Mutating a nanobody against a bacterial nuclease homologue

The target is a nuclease homologue from Alphaproteobacteria, or possibly one domain of it.

Target sequence: MGRRRSPAKFLARLTGLCCAALTLASAAQADHAGPDLPEGCLAEAGSAGRELEGTLQGAELSAGDGVVYRQVDLHIPNDPAPAMANGDVQPMRFWPVADKPDRWQRQRGHLVNPATGSWVARDLVGKGVAIAAPALAPADCFPPLMRAERIARVRELGLWASEKVYSAHRPDALLPRVGRYTLVAGRVLSVGETRSTLYLNFGYRWSRDFTATIAKEELDAFTAAGVDVRSLEGAAIRIRGVLLQSGGPLVEISHPAQIERLETDGTRR

Starting nanobody: QLQLVESGGGLVQAGGSMRLSCAASRNFFIEIMGWHRQAPGKQRELVAKIADGVTLYADSVKGRFTISRDNTKNTVYLQMNSLKVEDTAVYYCAAEDILDGGRYWGQGTQVTVSS

Computed backbone of the complex, before any changes:
């Protein structure tokens, strides 16, 4: 967050009407209220975060009430990701994303450090400790995470020193990765359809080539997020998920943010 | 076929400046563009790369070189300031195609820094 503007410069971004009062309130509010959690991450608009205290280790906060809170929608390879082993007790704010705890009694949602505004997910992804793994949060939550991830990837931070985006058109490089969370990019050659399933095909050989699948029962969530799956034929996209094998390598897509449209040079001819 | 065309090299005195350019010949899905260099008797090394405004520099050039990209022209630039004799090398433009994972190279342009 080294690009945050100073309170004095923040004044220049506001309207001129009643500048003194708005300026002071906005500056104070920016210093205290600036959580780095985008509005698109909230399950309910305007919901307030719960104030907590605890020890943060990676994506988990162990609170003083004995409850564990988990930052959702991250994939962290090999559990011992770098984290403070003996973190001091610190304040956190928590926004739940799921109604019930998971089977290990962890509350699932977003964690933000109220003193810095630092969103735990963005911090871990930006350091290359985690990959954004859409599952529970609304789709609009993910663009800022994926921007932080791209920065970490270009700078080869953390896991990105050895990890990469794989080509959808080279299934022989994908098959050794079965079982692993993988980013795969390619041009969709065709969109196939059965009674229950849409297929994004990246080649013509069913027994060899990479495919992504979407259950038709989940399509409403994609449409609501502005992803028209049937229109993806010919599009260049990046897909993320756990690689499976069904003949060729396969990703099952259950969340619209698992699909990113790719832009070329910024112009279309 | 992706083609990368470099321009701008030549002879310059130590302490001087030079700007290299590299244009991609077609609209490919090029996420990362950059510059590498190869000095006589040495292996090719990264100088700088850029993607979507995010940059990475070799330690030997930080603070002296600046990479930038004009996405509308699919062109990458390397501004080289405070040049040293050890910067003498053939400079190669590189592009990484997101769709096939391949790295593509230009033909190279000679930069010679004289004392």
């Amino acid at each position: 967050m080294g690009r945050r503007r100073s309170p004095a410069k923040f004044l220049a971004r506001l309207t001129g009407l009643c500048c003194a009062a708005l300026t002071l309130a906005s500056a104070a509010q920016a210093d205290h209220a600036g959580p780095d959690l985008p509005e698109g991450c909230l399950a309910e608009a305007g919901s307030a975060g719960r104030e907590l205290e605890g020890t943060l280790q990676g994506a988990e906060l162990s609170a003083g009430d004995g409850v564990v809170y988990r930052q959702v929608d991250l994939h962290i390879p090999n559990d011992p990701a770098p984290a403070m082993a003996n973190g001091d007790v610190q304040p956190m704010r928590f926004w739940p994303v799921a109604d019930k705890p998971d089977r290990w009694q962890r509350q699932r949602g977003h964690l933000v450090n109220p003193a810095t505004g630092s969103w735990v997910a963005r911090d871990l992804v930006g350091k290359g400790v985690a990959i954004a793994a859409p599952a529970l949060a609304p789709a609009d939550c993910f663009p800022p995470l994926m921007r932080a991830e791209r920065i970490a990837r270009v700078r080869e931070l953390g896991l990105w020193a050895s990890e990469k985006v794989y080509s959808a058109h080279r299934p022989d490089a994908l098959l050794p990765r079965v079982g692993r969370y993988t980013l795969v990019a390619g041009r969709v050659l065709s969109v196939g359809e059965t009674r229950s399933t849409l297929y994004l095909n990246f080649g013509y050989r069913w027994s060899r080539d990479f495919t992504a699948t979407i259950a038709k029962e989940e399509l409403d969530a994609f449409t609501a997020a502005g992803v028209d799956v049937r229109s993806l034929e010919g599009a260049a996209i990046r897909i993320r998920g756990v690689l499976l094998q069904s003949g060729g390598p396969l990703v099952e897509i259950s969340h619209p943010a698992q699909i990113e449209r790719l832009e070329t040079d910024g112009t279309r001819r | 076929q992706l083609q990368l065309v470099e321009s701008g090299g030549g002879l310059v005195q130590a302490g001087g400046s030079m700007r290299l350019s590299c244009a991609a010949s077609r609209n490919f899905f090029i996420e990362i563009m950059g510059w590498h260099r190869q000095a006589p008797g040495k292996q090719r090394e990264l100088v700088a790369k850029i993607a979507d405004g995010v940059t990475l520099y070799a330690d030997s050039v930080k603070g002296r070189f600046t990479i930038s990209r004009d996405n509308t022209k699919n062109t990458v630039y390397l501004q080289m300031n405070s040049l040293k004799v050890e910067d003498t090398a053939v400079y190669y433009c590189a592009a990484e195609d997101i769709l096939d994972g391949g790295r593509y190279w230009g033909q190279g342009t000679q930069v010679t820094v004289s004392s």

The site spans a helix carrying target Arg150 to Arg155, strands including Ala185, Ala236, Arg238 and Leu262, and neighbouring loops. Numbering is sequential along each chain, so residues named here from 150 upward are the target's and all lower ones are the binder's. Every structure and outcome below is a computational prediction, with no experiment behind it. Each mutant is compared with the baseline, the best design so far.

Binder Ile98, in CDR3, rests against target Ala185 and Leu262. What does I98T do? It is predicted to be neutral, and isoleucine stays. Threonine only grazes those residues and Tyr166, so a smaller, uncharged, branched side chain seems tolerable despite looser packing.

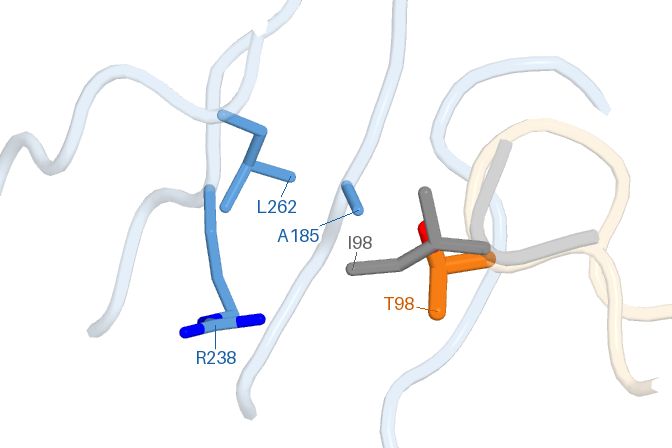
I98T beside target Ala185, Arg238 and Leu262, with the old side chain gray, the new one orange and target residues blue. Only one of the repeated predictions is pictured each time, with dashes for its possible hydrogen bonds; the discussion ignores those that don't recur across predictions.

Binder Glu31 forms salt bridges with target Arg153 and Arg238, while Leu99 lies against Gly186 and hydrogen-bonds through its backbone to Ser167. How does E31D+I98S+L99Q fare? It underperforms in silico and is dropped. No reliable pose emerges. Shortening the acid while making two hydrophobic residues polar could weaken several contacts, but the effects cannot be separated.

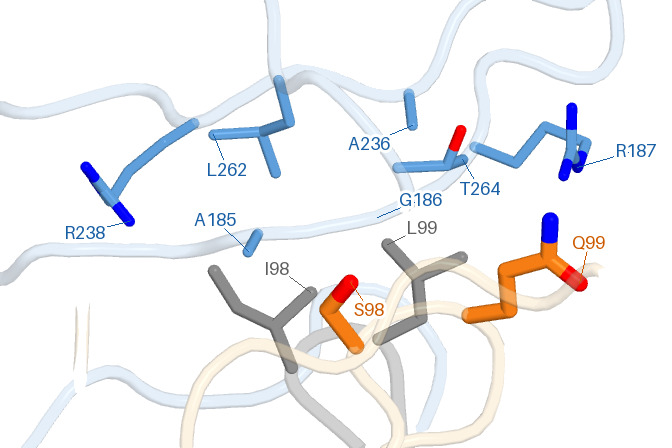
L99Q and I98S overlaid on the baseline pose, near target Ala185, Gly186 and Leu262.

In CDR1, binder Asn27 just brushes target Asp265 and Thr267. Does N27H matter? Computed binding holds about level, leaving the baseline unchanged. Histidine brushes Asp265, suggesting a peripheral position. Elsewhere, binder Asp100 loses its backbone hydrogen bond to Arg170 without evident cost.

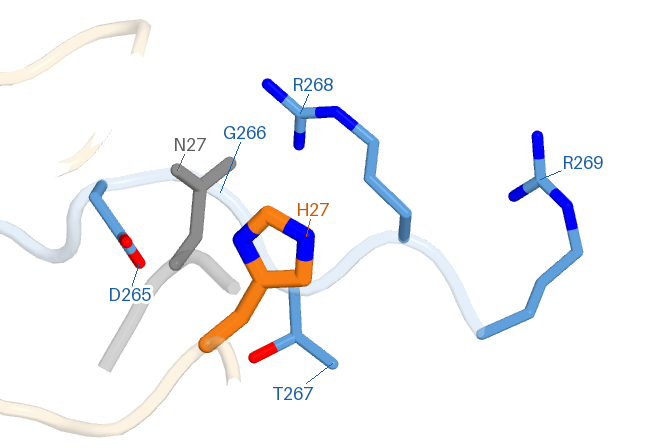
N27H beside target residues Asp265 through Arg269.

Binder Phe28 has no consistent contact with the target. What follows from F28V? The mutation is predicted to be neutral and is not kept. Valine lightly touches target Thr264, and the aromatic ring appears dispensable.

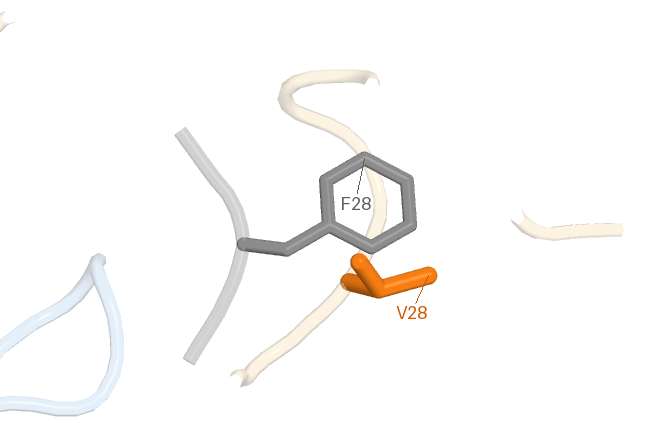
F28V, with no target residue near enough to draw.

What if I98D puts an acid where the binder's isoleucine meets target Ala185 and Leu262? Computed binding goes down sharply, and the mutant is discarded. It cannot be placed with confidence. Since threonine is tolerated, charge is the likely problem: burying a carboxylate against nonpolar side chains strips away its water with little compensation.

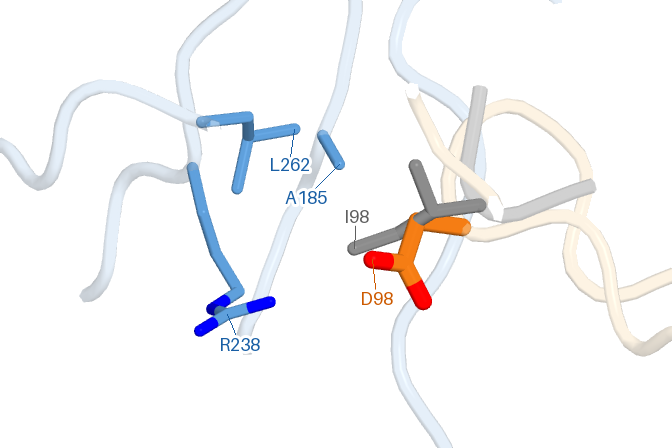
I98D with target Ala185, Arg238 and Leu262.

Binder Val54, in CDR2, sits against Ile151 and Val154 on the target helix. How does V54S+I98F+L99V perform, altering it along with the CDR3 pair over Ala185 and Gly186? It underperforms severely in silico, so the baseline stands. With no dependable pose, the cause is uncertain. Serine may give up hydrophobic packing, phenylalanine may crowd its patch, and valine has less reach than leucine.

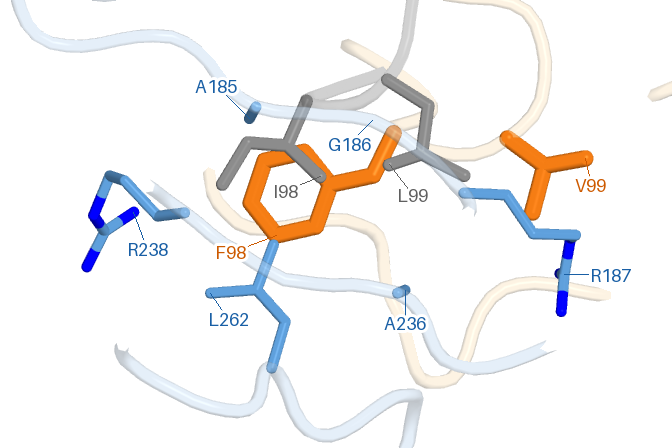
L99V and I98F overlaid on the baseline pose, near target Ala185, Gly186, Ala236 and Leu262.

What happens when V54E alone replaces the valine facing target Ile151 and Val154? It is predicted to be deleterious, and valine remains. The pose becomes uncertain. Although target arginines lie nearby, this position's immediate partners are hydrophobic and probably suit glutamate poorly.

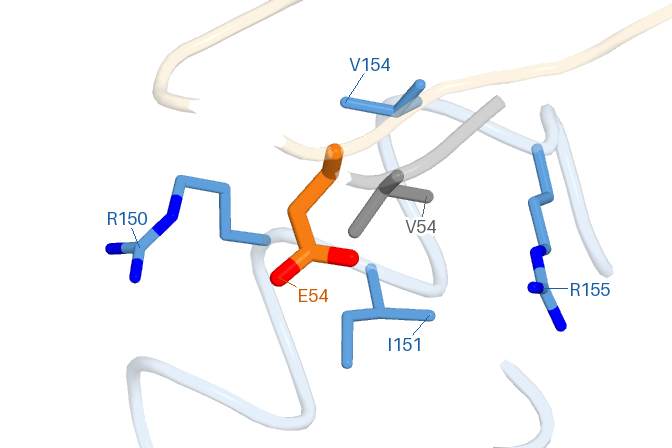
V54E with target Arg150, Ile151, Val154 and Arg155.

Binder Phe28 still lacks a steady partner. What does F28T bring? Computed binding goes up, and this mutant becomes the baseline. Threonine grazes target Thr264 just as valine does, so the contacts do not explain the gain. The two are similar in shape, and threonine's hydroxyl may better suit the solvent or the loop's conformation.

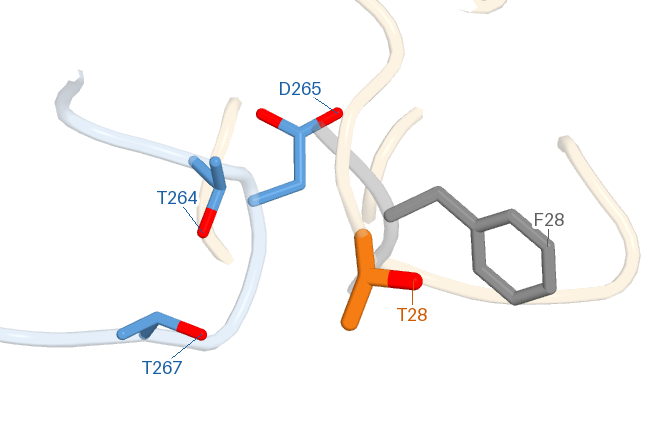
F28T near target Thr264, Asp265 and Thr267.

Binder Phe29 nestles against target Arg187, Ala236 and Thr264. What comes of F29Y+E31D+L99Q, which also changes the glutamate bridging Arg153 and Arg238 and the leucine on Gly186? The mutant underperforms in silico and is set aside. The nanobody shifts, with Tyr29 against Ala236 and Leu262 and Asp31 bridging only to Arg153. Gln99 meets His169 and keeps the backbone bond to Ser167, to which Ile98 now also bonds. Aspartate may be too short to reach both arginines, though no single mutation can be blamed.

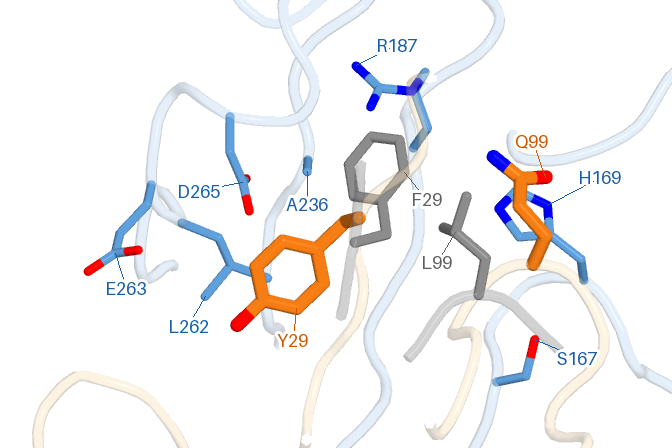
F29Y and L99Q with target Ser167, His169, Arg187, Ala236 and Leu262.

Binder Asp52 makes a salt bridge with target Arg150. What is the effect of D52L? Computed binding goes down, so aspartate is retained. The pose moves, and leucine merely skims Arg150, Leu262 and Glu263, apparently surrendering a charge pair for little packing.

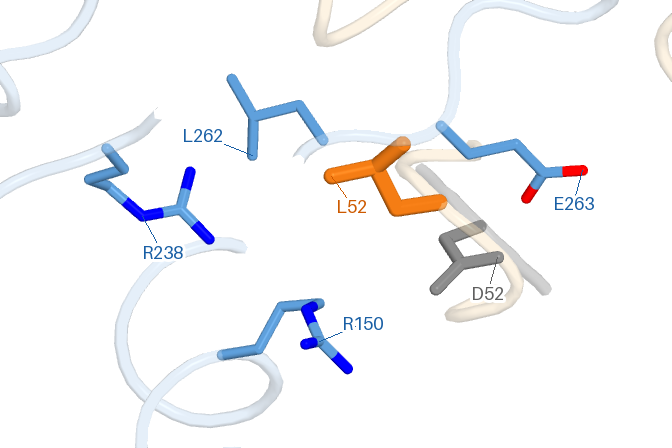
D52L among target Arg150, Arg238, Leu262 and Glu263.

How does L99I affect a binder whose leucine covers target Gly186 and bonds to Ser167? The swap is predicted to be neutral, and leucine stays. Isoleucine preserves both contacts, plausibly because it is similarly hydrophobic and the hydrogen bond uses the backbone.

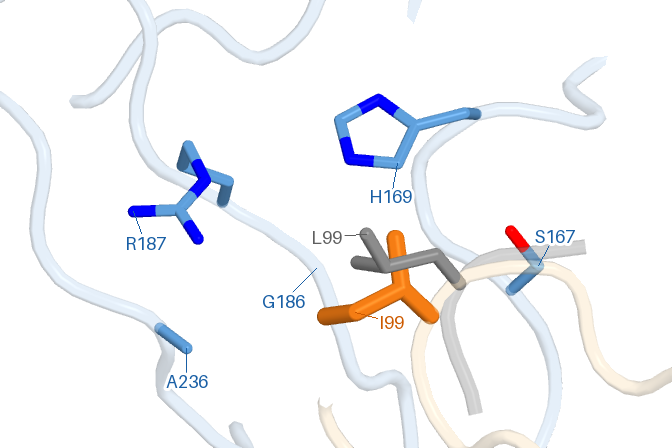
L99I with target Ser167, Gly186 and Ala236.

Binder Val54 touches target Ile151 and Val154, Leu56 leans on Arg155, and Glu96 has no regular target partner. What does V54I+L56K+E96D do? It far outperforms the baseline in silico and replaces it. Ile54 extends its packing to Arg150 and Arg155. Lys56 still lies along Arg155, but also hydrogen-bonds to that residue's backbone and forms a salt bridge with Glu156. Asp96 makes no steady contact. A fuller grip on the helix and its end is the likely reason, although no mutation is tested alone.

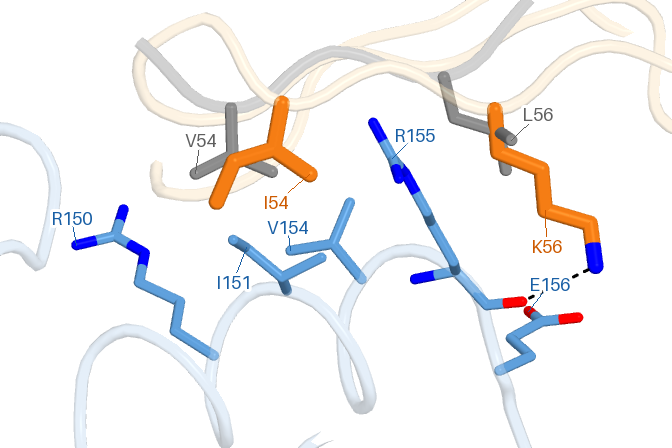
V54I and L56K with target Arg150, Ile151, Val154, Arg155 and Glu156.

Binder Ile54 and Lys56 now engage that helix and Glu156, while Ile98 rests on target Val165 and Ala185. How does I54V+K56T+I98F compare? It is predicted to be strongly deleterious and is rejected. No trustworthy pose results. Valine served at 54 earlier but offers less surface, threonine cannot make lysine's salt bridge, and phenylalanine may be too bulky. Their shares are unknown.

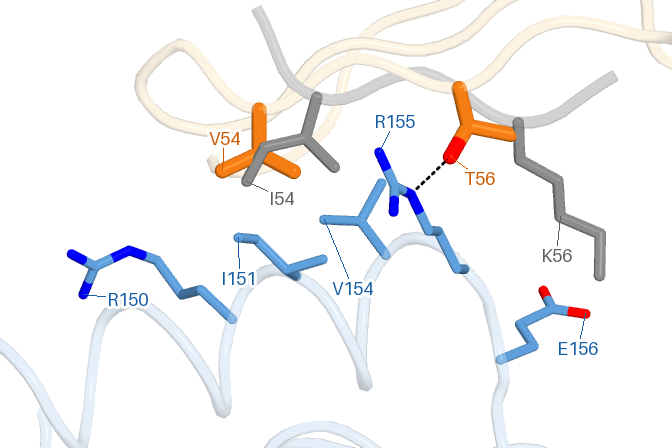
I54V and K56T beside target Ile151, Val154, Arg155 and Glu156.

In this baseline, binder Asp52 only grazes target Arg150, Ile98 covers Val165 and Ala185, and Leu99 meets Ser167, Gly186 and Ala236. What about D52G+I98S+L99V? Computed binding goes down steeply, and none of these mutations is kept. Gly52 has no stable contact, Ser98 scarcely reaches Ala185, and Val99 sits on Gly186 and Arg187 without the Ser167 bond. Binder Phe29 also loses its packing on Ala236 and Thr264, suggesting that the smaller residues together loosen the wider interface.

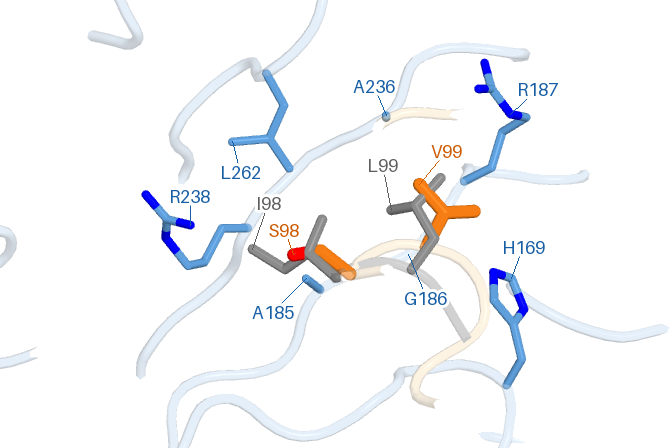
L99V and I98S near target Ala185, Gly186, Arg187 and Ala236.

The best design overall is F28T+V54I+L56K+E96D, which far outperforms the starting nanobody in silico and has a confidently predicted interface.

Final sequence: QLQLVESGGGLVQAGGSMRLSCAASRNTFIEIMGWHRQAPGKQRELVAKIADGITKYADSVKGRFTISRDNTKNTVYLQMNSLKVEDTAVYYCAADDILDGGRYWGQGTQVTVSS

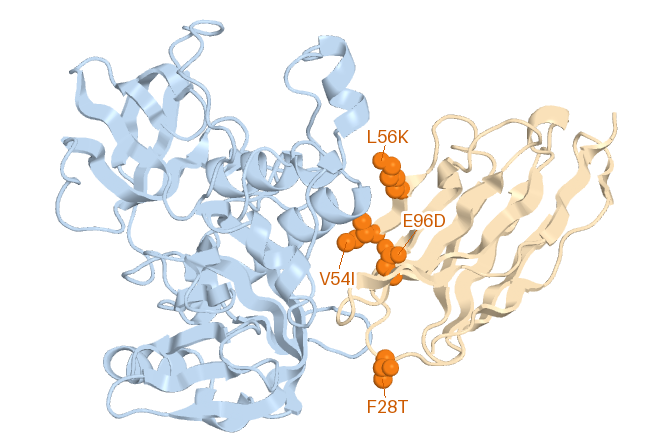
The final complex, with the target pale blue, the binder pale orange and side chains that differ from the start as orange spheres.

Against this target, the predictions favor hydrophobic packing flanked by complementary charges. Along the helix, they favor an aliphatic residue such as isoleucine at binder 54, with Lys49 and Lys56 pairing with target Glu156 and hydrogen-bonding to the nearby backbone. Binder Glu31 bridges target Arg153 and Arg238. Over the strands and loops, the favored arrangement has Phe29 against Ala236 and Leu262 to Thr264, a branched, uncharged residue at 98, and leucine or isoleucine at 99 with its backbone bonded to Ser167. Threonine is preferred at 28, on the rim.

The predictions argue against acids at binder 54 or 98 and against trading Asp52 for leucine. On the less direct evidence of combined mutations, they also discourage shortening Glu31, placing phenylalanine or serine at 98, and placing valine or glutamine at 99.